Biochemist: The target is a GspH domain-containing general secretion pathway protein from a Planctomycetales bacterium: MITLIGILSSIVIARNGRTLLGNFGAQADCRRLSLDLLRAQRLSITTGENHFIQFPATTGKGITYRLRRRTATGVQNVESRTLGEDVSITASHTVMEFTFEGQALGAYQITLAGNARSWQMNVVPITGAMQVTEL

The starting nanobody is: EVQLVESGGGLVQAGGSLGLSCSASGLTVSTSENGWYRQAPGKQREFVARIMSNGGTYYADTVKGRFTISRDNAKNTVYLQMNSLKPEDTAVYYCSSLTPSFPNYWGQGTLVTVSS

In silico complex, binder last:
Amino acid sequence: MITLIGILSSIVIARNGRTLLGNFGAQADCRRLSLDLLRAQRLSITTGENHFIQFPATTGKGITYRLRRRTATGVQNVESRTLGEDVSITASHTVMEFTFEGQALGAYQITLAGNARSWQMNVVPITGAMQVTEL
Amino acid sequence: EVQLVESGGGLVQAGGSLGLSCSASGLTVSTSENGWYRQAPGKQREFVARIMSNGGTYYADTVKGRFTISRDNAKNTVYLQMNSLKPEDTAVYYCSSLTPSFPNYWGQGTLVTVSS
Repeated sequence: MITLIGILSSIVIARNGRTLLGNFGAQADCRRLSLDLLRAQRLSITTGENHFIQFPATTGKGITYRLRRRTATGVQNVESRTLGEDVSITASHTVMEFTFEGQALGAYQITLAGNARSWQMNVVPITGAMQVTEL
Repeated sequence: EVQLVESGGGLVQAGGSLGLSCSASGLTVSTSENGWYRQAPGKQREFVARIMSNGGTYYADTVKGRFTISRDNAKNTVYLQMNSLKPEDTAVYYCSSLTPSFPNYWGQGTLVTVSS
């Protein structure tokens, strides 16, 4: 009994190890991206310059996104982060921007997916408030 | 290789109009944020206008109501229509593209001179 459970657990862990890492990576990336969106909003207010999160595409896997700042002379990079290699993203916009007043310039939706679990983030345009829901 | 090529600059009298074009290659205008900046002699480059991938437009206060940014996705080209030009609009105008792939791309610029 212990050996059979051990074998099944090892097979499940090995097969699901990659799945769990992808799901764990997606959950961690969702938390991190949520904090980066909040940081973009807060930096916009404190600096008086709009900040945004930029994705290389509206869909992709293991992509790198950037937190950027709009200045009078152009765009400056503030931070770059790479999603886990098994983490899929679907984004409503490649640029998700906050004004110096803290408002989001659009209704933003992001879905991050591991192998079996997905999280959706919504940014409300007037308040910039963010809602995260597991799908 | 990404290239942005501005055209349409020249000499125009105050009160006149001028249209600028920015032809893009190596990137897709419809999925990018595209903009115009300008730099007058002895000054820092400044924002003029931008058009977001969703079609939203934004303008510097100094050009609102006089300038219009637009794009033609089929031609992969961004436009800046400049009306009611003033001598203060004299500058080198740069097309920019903020692509999903992260580098900011800049054209070489086109000179616009507005004479009084």

Numbering each chain sequentially, how does it sit?

Structural biologist: Every structure and binding effect here is computed, with nothing measured. The binder's CDR3 lies against the target's strands around Gln54 and Arg68, while framework residues meet the target's Ala72 to Gly74 turn. In CDR1, Glu33 forms a salt bridge with target Arg70 but sits near the like-charged target Glu97.

Biochemist: What about R50Q+M52D+Y58M in CDR2? Arg50 rests on target Arg70 despite their shared charge, Met52 grazes target Arg70, Val95 and Glu97, and Tyr58 brushes target Leu105.

Structural biologist: It ranks worse, with no reliable pose. Asp52 might repel target Glu97, but the mutations can't be separated. The starting design remains the parent, the best so far.

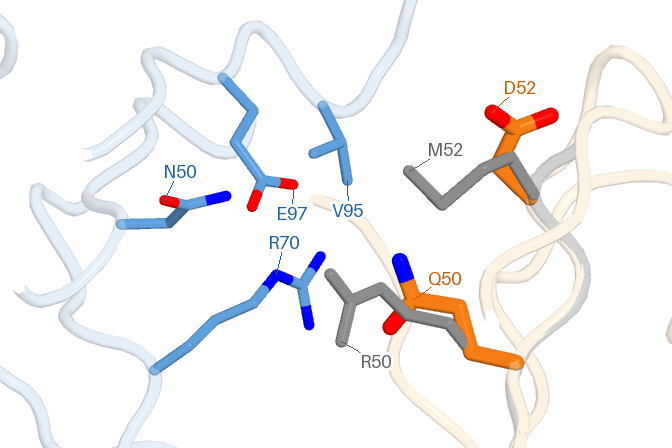
R50Q and M52D overlaid on the parent's pose near target Arg70, Val95 and Glu97, with old side chains gray, new ones orange and target residues blue. The close-ups each come from a single predicted structure, whose polar contacts are dashed; the description keeps to bonds found in a majority of the models.

Biochemist: And T99Y+P100L in CDR3? Thr99 makes a backbone hydrogen bond to target Gln54, and Pro100 lies against target Pro56 and Thr94.

Structural biologist: The predicted effect is negative, and the placement becomes uncertain. Adding bulk while removing proline's rigidity may reshape the loop.

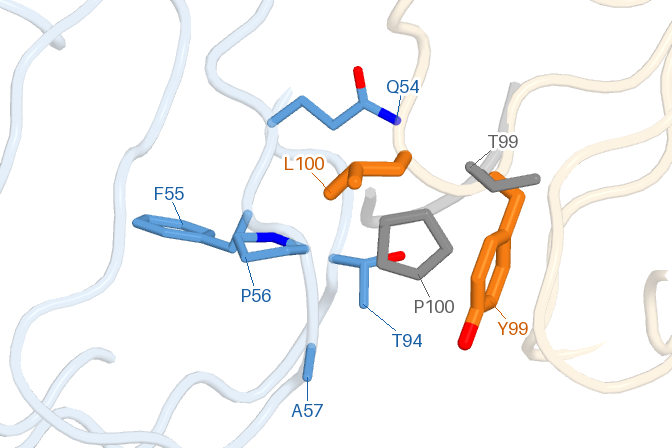
T99Y and P100L near target Gln54, Pro56 and Thr94.

Biochemist: F102L? The CDR3 ring contacts target Pro56, Thr64, Tyr65 and Arg66, with a backbone hydrogen bond to target Arg68.

Structural biologist: That is a predicted gain and becomes the parent. Leu102 only skims target Arg68. Binder Leu98 and Thr99 lose their hold on target Gln54, and Thr99 instead makes a backbone hydrogen bond to target Arg68. The loop seems to resettle, though the contacts don't explain the gain.

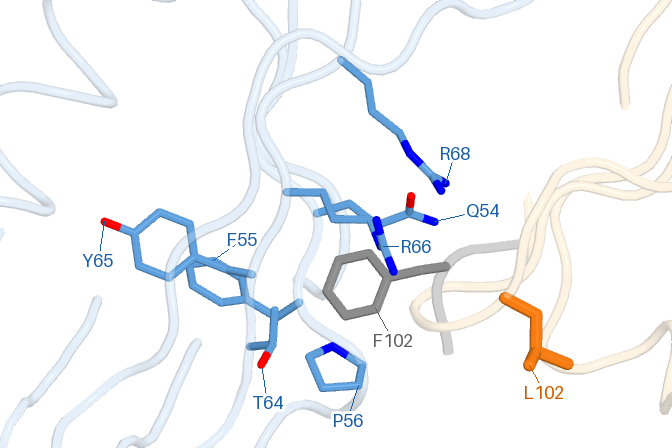
F102L near target Pro56, Thr64, Arg66 and Arg68.

Biochemist: What of M52Y+N54Q+L102F? Met52 now rests on target Val95, Asn54 has no consistent partner, and Leu102 skims target Arg68.

Structural biologist: It is predicted to boost binding greatly, so all three carry forward. Tyr52 keeps the Val95 contact and hydrogen-bonds to target Glu97. Binder Gln54 lies against target His93 and hydrogen-bonds to target Thr94's backbone and side chain, while Phe102 grazes target Arg66 and Arg68. Binder Tyr58 gains target Thr99 and Trp106 gains target Thr73, though Tyr37 and Phe47 lose contacts with the turn. The added reach and hydrogen bonds in CDR2 plausibly help, but no mutation is isolated.

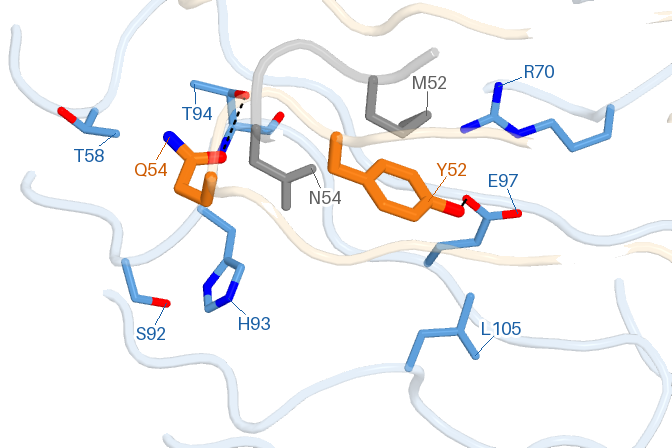
M52Y and N54Q near target His93, Thr94 and Glu97.

Biochemist: How about R50Y+L98Y+T99V? Arg50 touches target Arg70 and now forms a salt bridge with target Glu97. In CDR3, Leu98 sits against target Phe52 and Val75, and Thr99 brushes target Gln54 and Arg68.

Structural biologist: A large predicted loss, without a dependable pose. Crowding at 98 or losing the salt bridge could contribute.

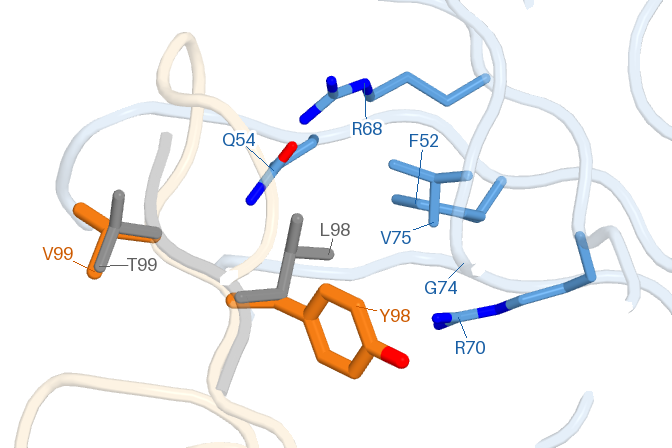
L98Y and T99V overlaid on the parent's pose near target Phe52, Gln54, Arg68 and Val75.

Biochemist: S53V, in CDR2, where the serine hydrogen-bonds to target Thr94?

Structural biologist: It ranks better and is the new parent. Val53 makes only glancing contact with that threonine, so the contacts offer no explanation. Perhaps the branched side chain steadies the loop.

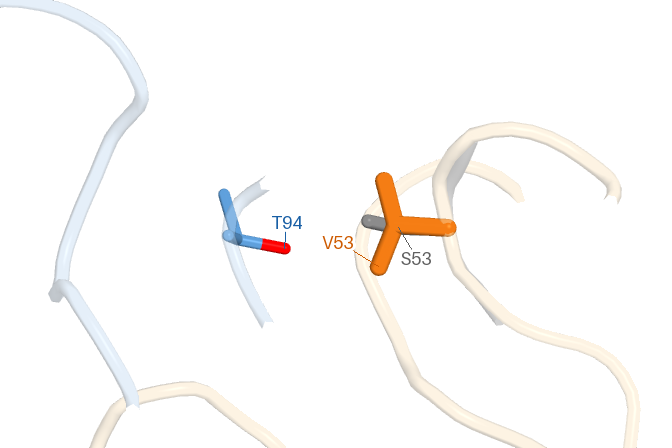
S53V beside target Thr94.

Biochemist: What does L98R do to the leucine's site on target Phe52 and Val75?

Structural biologist: It is computed to be highly unfavorable, and no pose is convincing. A charge probably suits that greasy patch poorly, especially with target Arg68 and Arg70 nearby.

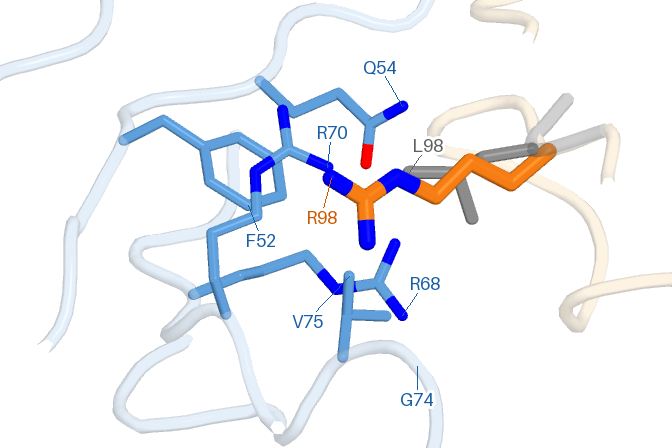
L98R overlaid on the parent's pose near target Phe52, Arg68, Arg70 and Val75.

Biochemist: And Y58D? The tyrosine covers target Thr99 and Leu105.

Structural biologist: The predicted effect is strongly negative. Asp58 finds no lasting partner, and binder Tyr52 loses target Val95 and Glu97, although binder Pro103 picks up target Val75. A short, charged side chain presumably can't cover this surface, and the neighboring contacts suffer too.

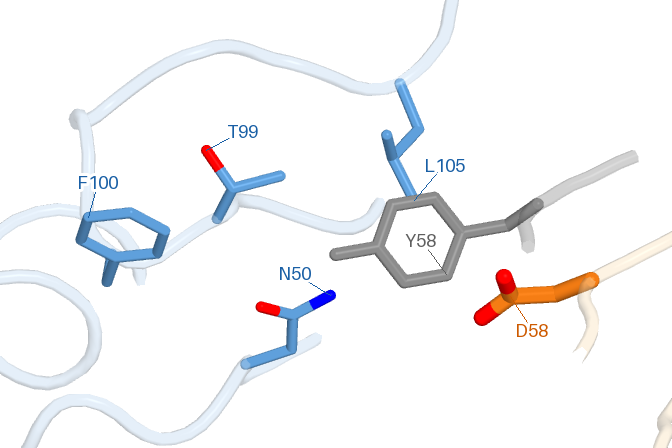
Y58D near target Asn50, Thr99 and Leu105.

Biochemist: Y52N? That ring lies across target Val95, Glu97 and Leu105 and hydrogen-bonds to the glutamate.

Structural biologist: It ranks far worse. Asn52 holds nothing consistently, binder Gln54 loses target His93 and the Thr94 backbone, and binder Tyr58 leaves target Thr99. Asparagine is polar but likely too short, and Tyr52 appears to anchor the wider loop.

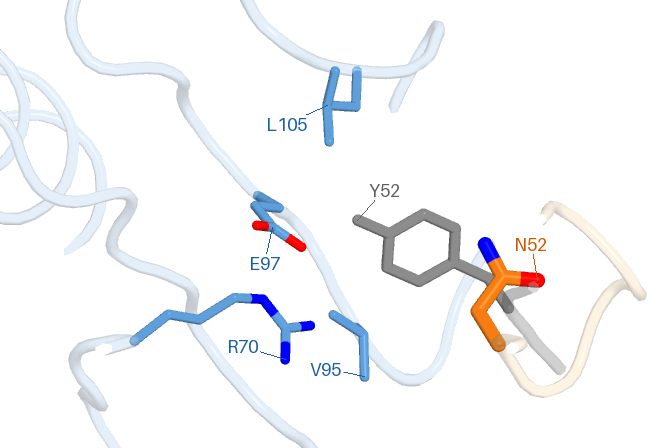
Y52N near target Val95, Glu97 and Leu105.

Biochemist: What about Y52I+Y58L+L98F? It replaces the tyrosine on target Val95 and Glu97, the tyrosine on target Thr99 and Leu105, and the leucine on target Phe52 and Val75.

Structural biologist: It is predicted to diminish binding sharply, leaving no trustworthy pose. All three replacements are hydrophobic, which suggests that shape or hydrogen bonding matters too, though the blame can't be divided.

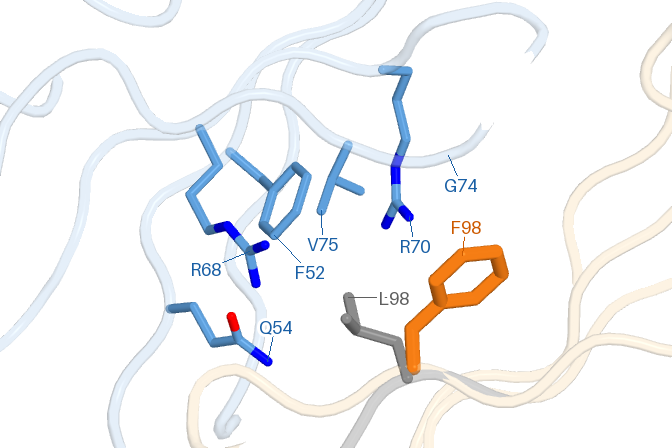
L98F overlaid on the parent's pose near target Phe52, Gln54 and Val75.

Biochemist: R50Y+Y58M? Arg50 contacts target Arg70 and Glu97, and Tyr58 contacts target Thr99 and Leu105.

Structural biologist: Another large predicted loss, with the binder's position unresolved. Losing the ring at 58 may be enough, so this says little about tyrosine at 50.

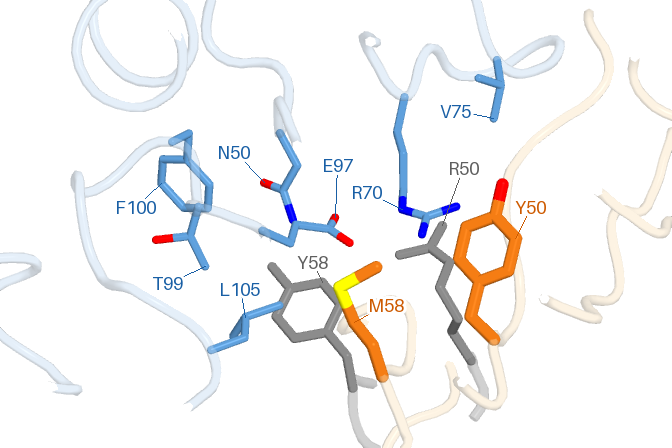
R50Y and Y58M near target Arg70, Glu97, Thr99 and Leu105.

Biochemist: And Y52L alone, at the ring spanning target Val95, Glu97 and Leu105?

Structural biologist: It is computed to be very unfavorable, and no clear pose emerges. Leucine can't hydrogen-bond to Glu97 through its side chain. Like asparagine, it probably also lacks tyrosine's reach and flat face.

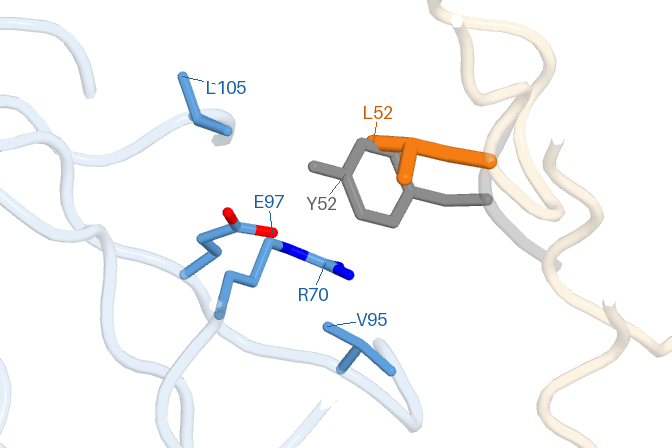
Y52L near target Val95, Glu97 and Leu105.

Biochemist: How does Y58I fare in place of the ring on target Thr99 and Leu105?

Structural biologist: Much worse in the ranking. Ile58 just brushes target Leu105 and misses target Thr99. Hydrophobicity without the ring's breadth seems insufficient.

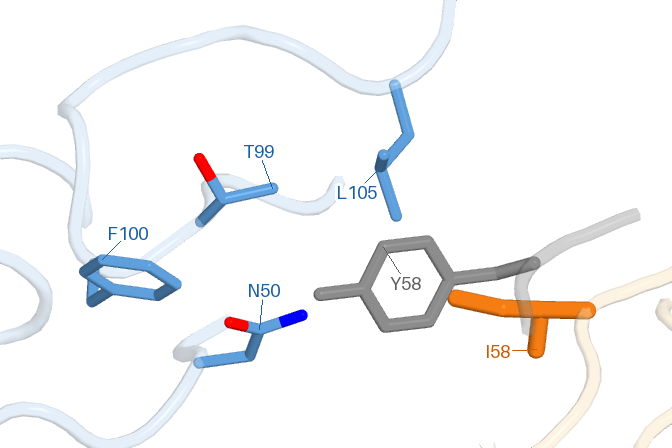
Y58I near target Thr99, Phe100 and Leu105.

Biochemist: L98K, again where leucine meets target Phe52 and Val75?

Structural biologist: The predicted loss is large, and the pose is uncertain. Lysine echoes arginine, supporting the idea that this patch resists positive charge.

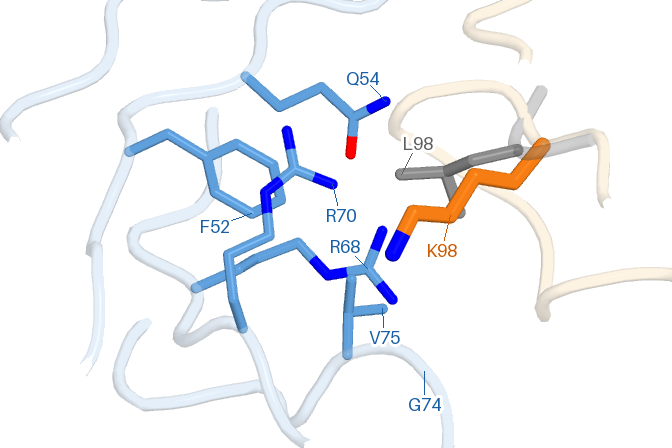
L98K overlaid on the parent's pose near target Phe52, Arg68 and Val75.

Biochemist: And Y58R, at the tyrosine contacting target Thr99 and Leu105?

Structural biologist: It is predicted to diminish binding greatly. Arg58 reaches target Leu105 but not target Thr99. Binder Arg50 loses its salt bridge with target Glu97, and Tyr52 stops resting on that glutamate. Binder Glu33 is no longer near that like charge, but the relief apparently can't compensate. Length seems no substitute for the ring.

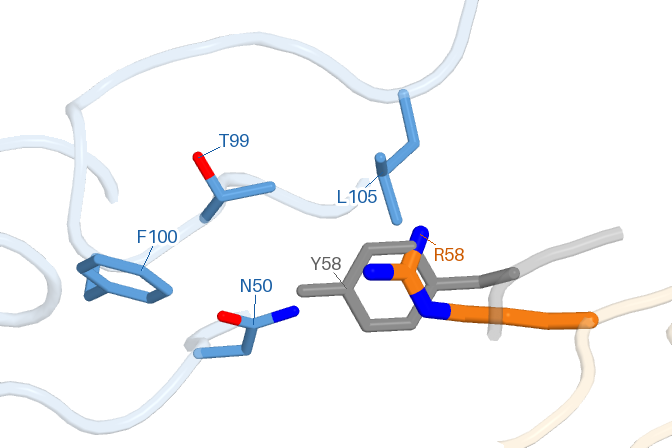
Y58R near target Asn50, Thr99 and Leu105.

Biochemist: What about F102Y? In this parent the phenylalanine leans on target Arg68.

Structural biologist: It ranks about the same, so the parent stays. Tyr102 touches that arginine only lightly, and its hydroxyl seems to find no useful partner.

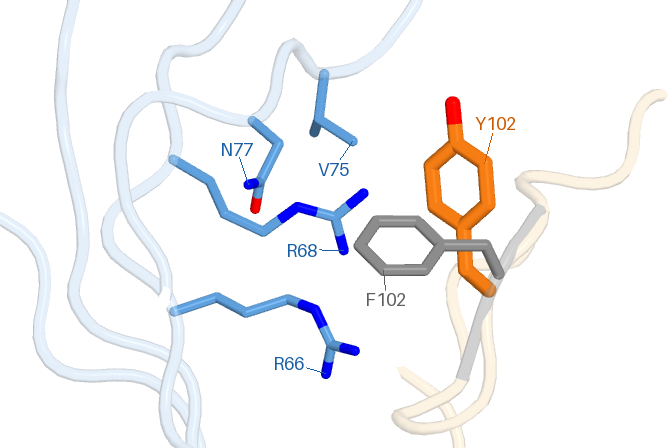
F102Y near target Arg66, Arg68 and Asn77.

Biochemist: Q54H+L98W? Binder Gln54 contacts target His93 and hydrogen-bonds to target Thr94, while Leu98 sits on target Phe52 and Val75.

Structural biologist: The predicted effect is heavily negative, with no credible placement. Histidine may miss glutamine's hydrogen bonds, or tryptophan may overfill leucine's site.

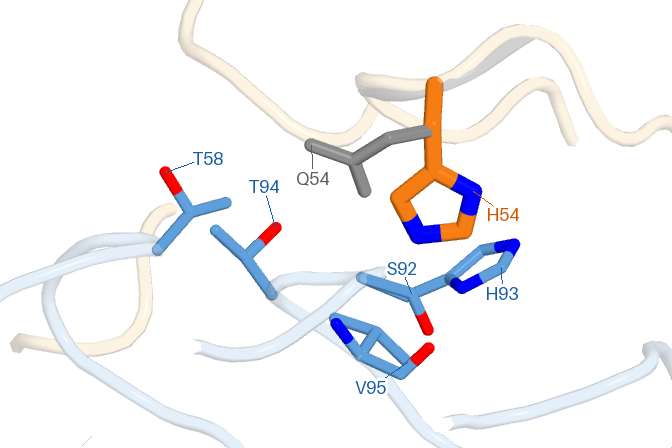
Q54H overlaid on the parent's pose near target Ser92, His93 and Thr94.

Biochemist: And R50W+P100H? Arg50 lies against target Arg70 and pairs with target Glu97, while Pro100 touches target Pro56.

Structural biologist: That is a predicted gain, and both mutations are kept. Trp50 rests on target Arg70 without the charge repulsion, possibly making a cation–π interaction, though the salt bridge goes. His100 contacts target Gln54, Phe55, Pro56, Thr64 and Arg66. It hydrogen-bonds to target Thr64's backbone, and through its own backbone to target Arg66 and Arg68. Binder Glu33 leaves target Arg70 and Glu97 to hydrogen-bond with target Thr94 and touch target Val95. Either mutation could drive the gain.

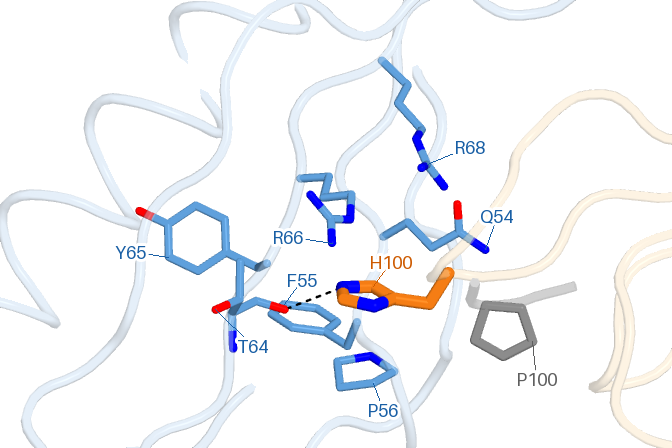
P100H near target Gln54, Pro56, Thr64, Arg66 and Arg68.

Biochemist: Which design is best overall?

Structural biologist: That variant, which carries R50W+M52Y+S53V+N54Q+P100H relative to the start, ranks far better than it and has a confidently modelled interface: EVQLVESGGGLVQAGGSLGLSCSASGLTVSTSENGWYRQAPGKQREFVAWIYVQGGTYYADTVKGRFTISRDNAKNTVYLQMNSLKPEDTAVYYCSSLTHSFPNYWGQGTLVTVSS

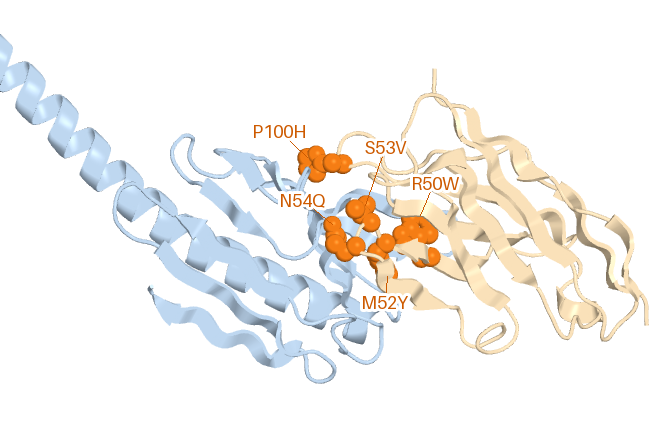
The final complex, with the target pale blue, the binder pale orange and side chains that differ from the start as orange spheres.

Biochemist: So what does this target want from a binder?

Structural biologist: The predictions favor tyrosine at binder position 52, covering target Val95 and hydrogen-bonding to target Glu97, and tyrosine at 58, spanning target Asn50, Thr99 and Leu105. They favor leucine at 98 against target Phe52 and Val75. Valine is preferred to serine at 53, and phenylalanine and tyrosine fare alike at 102.

Glutamine at 54 reaching target Thr94, tryptophan at 50 on target Arg70, and histidine at 100 bonding along target Thr64 to Arg68 also look favorable, though each arrives with other mutations.

The predictions argue against smaller side chains at 52, nonaromatic ones at 58 and positive charge at 98. Aromatic residues at 98 are suspect too, but appear only in combinations.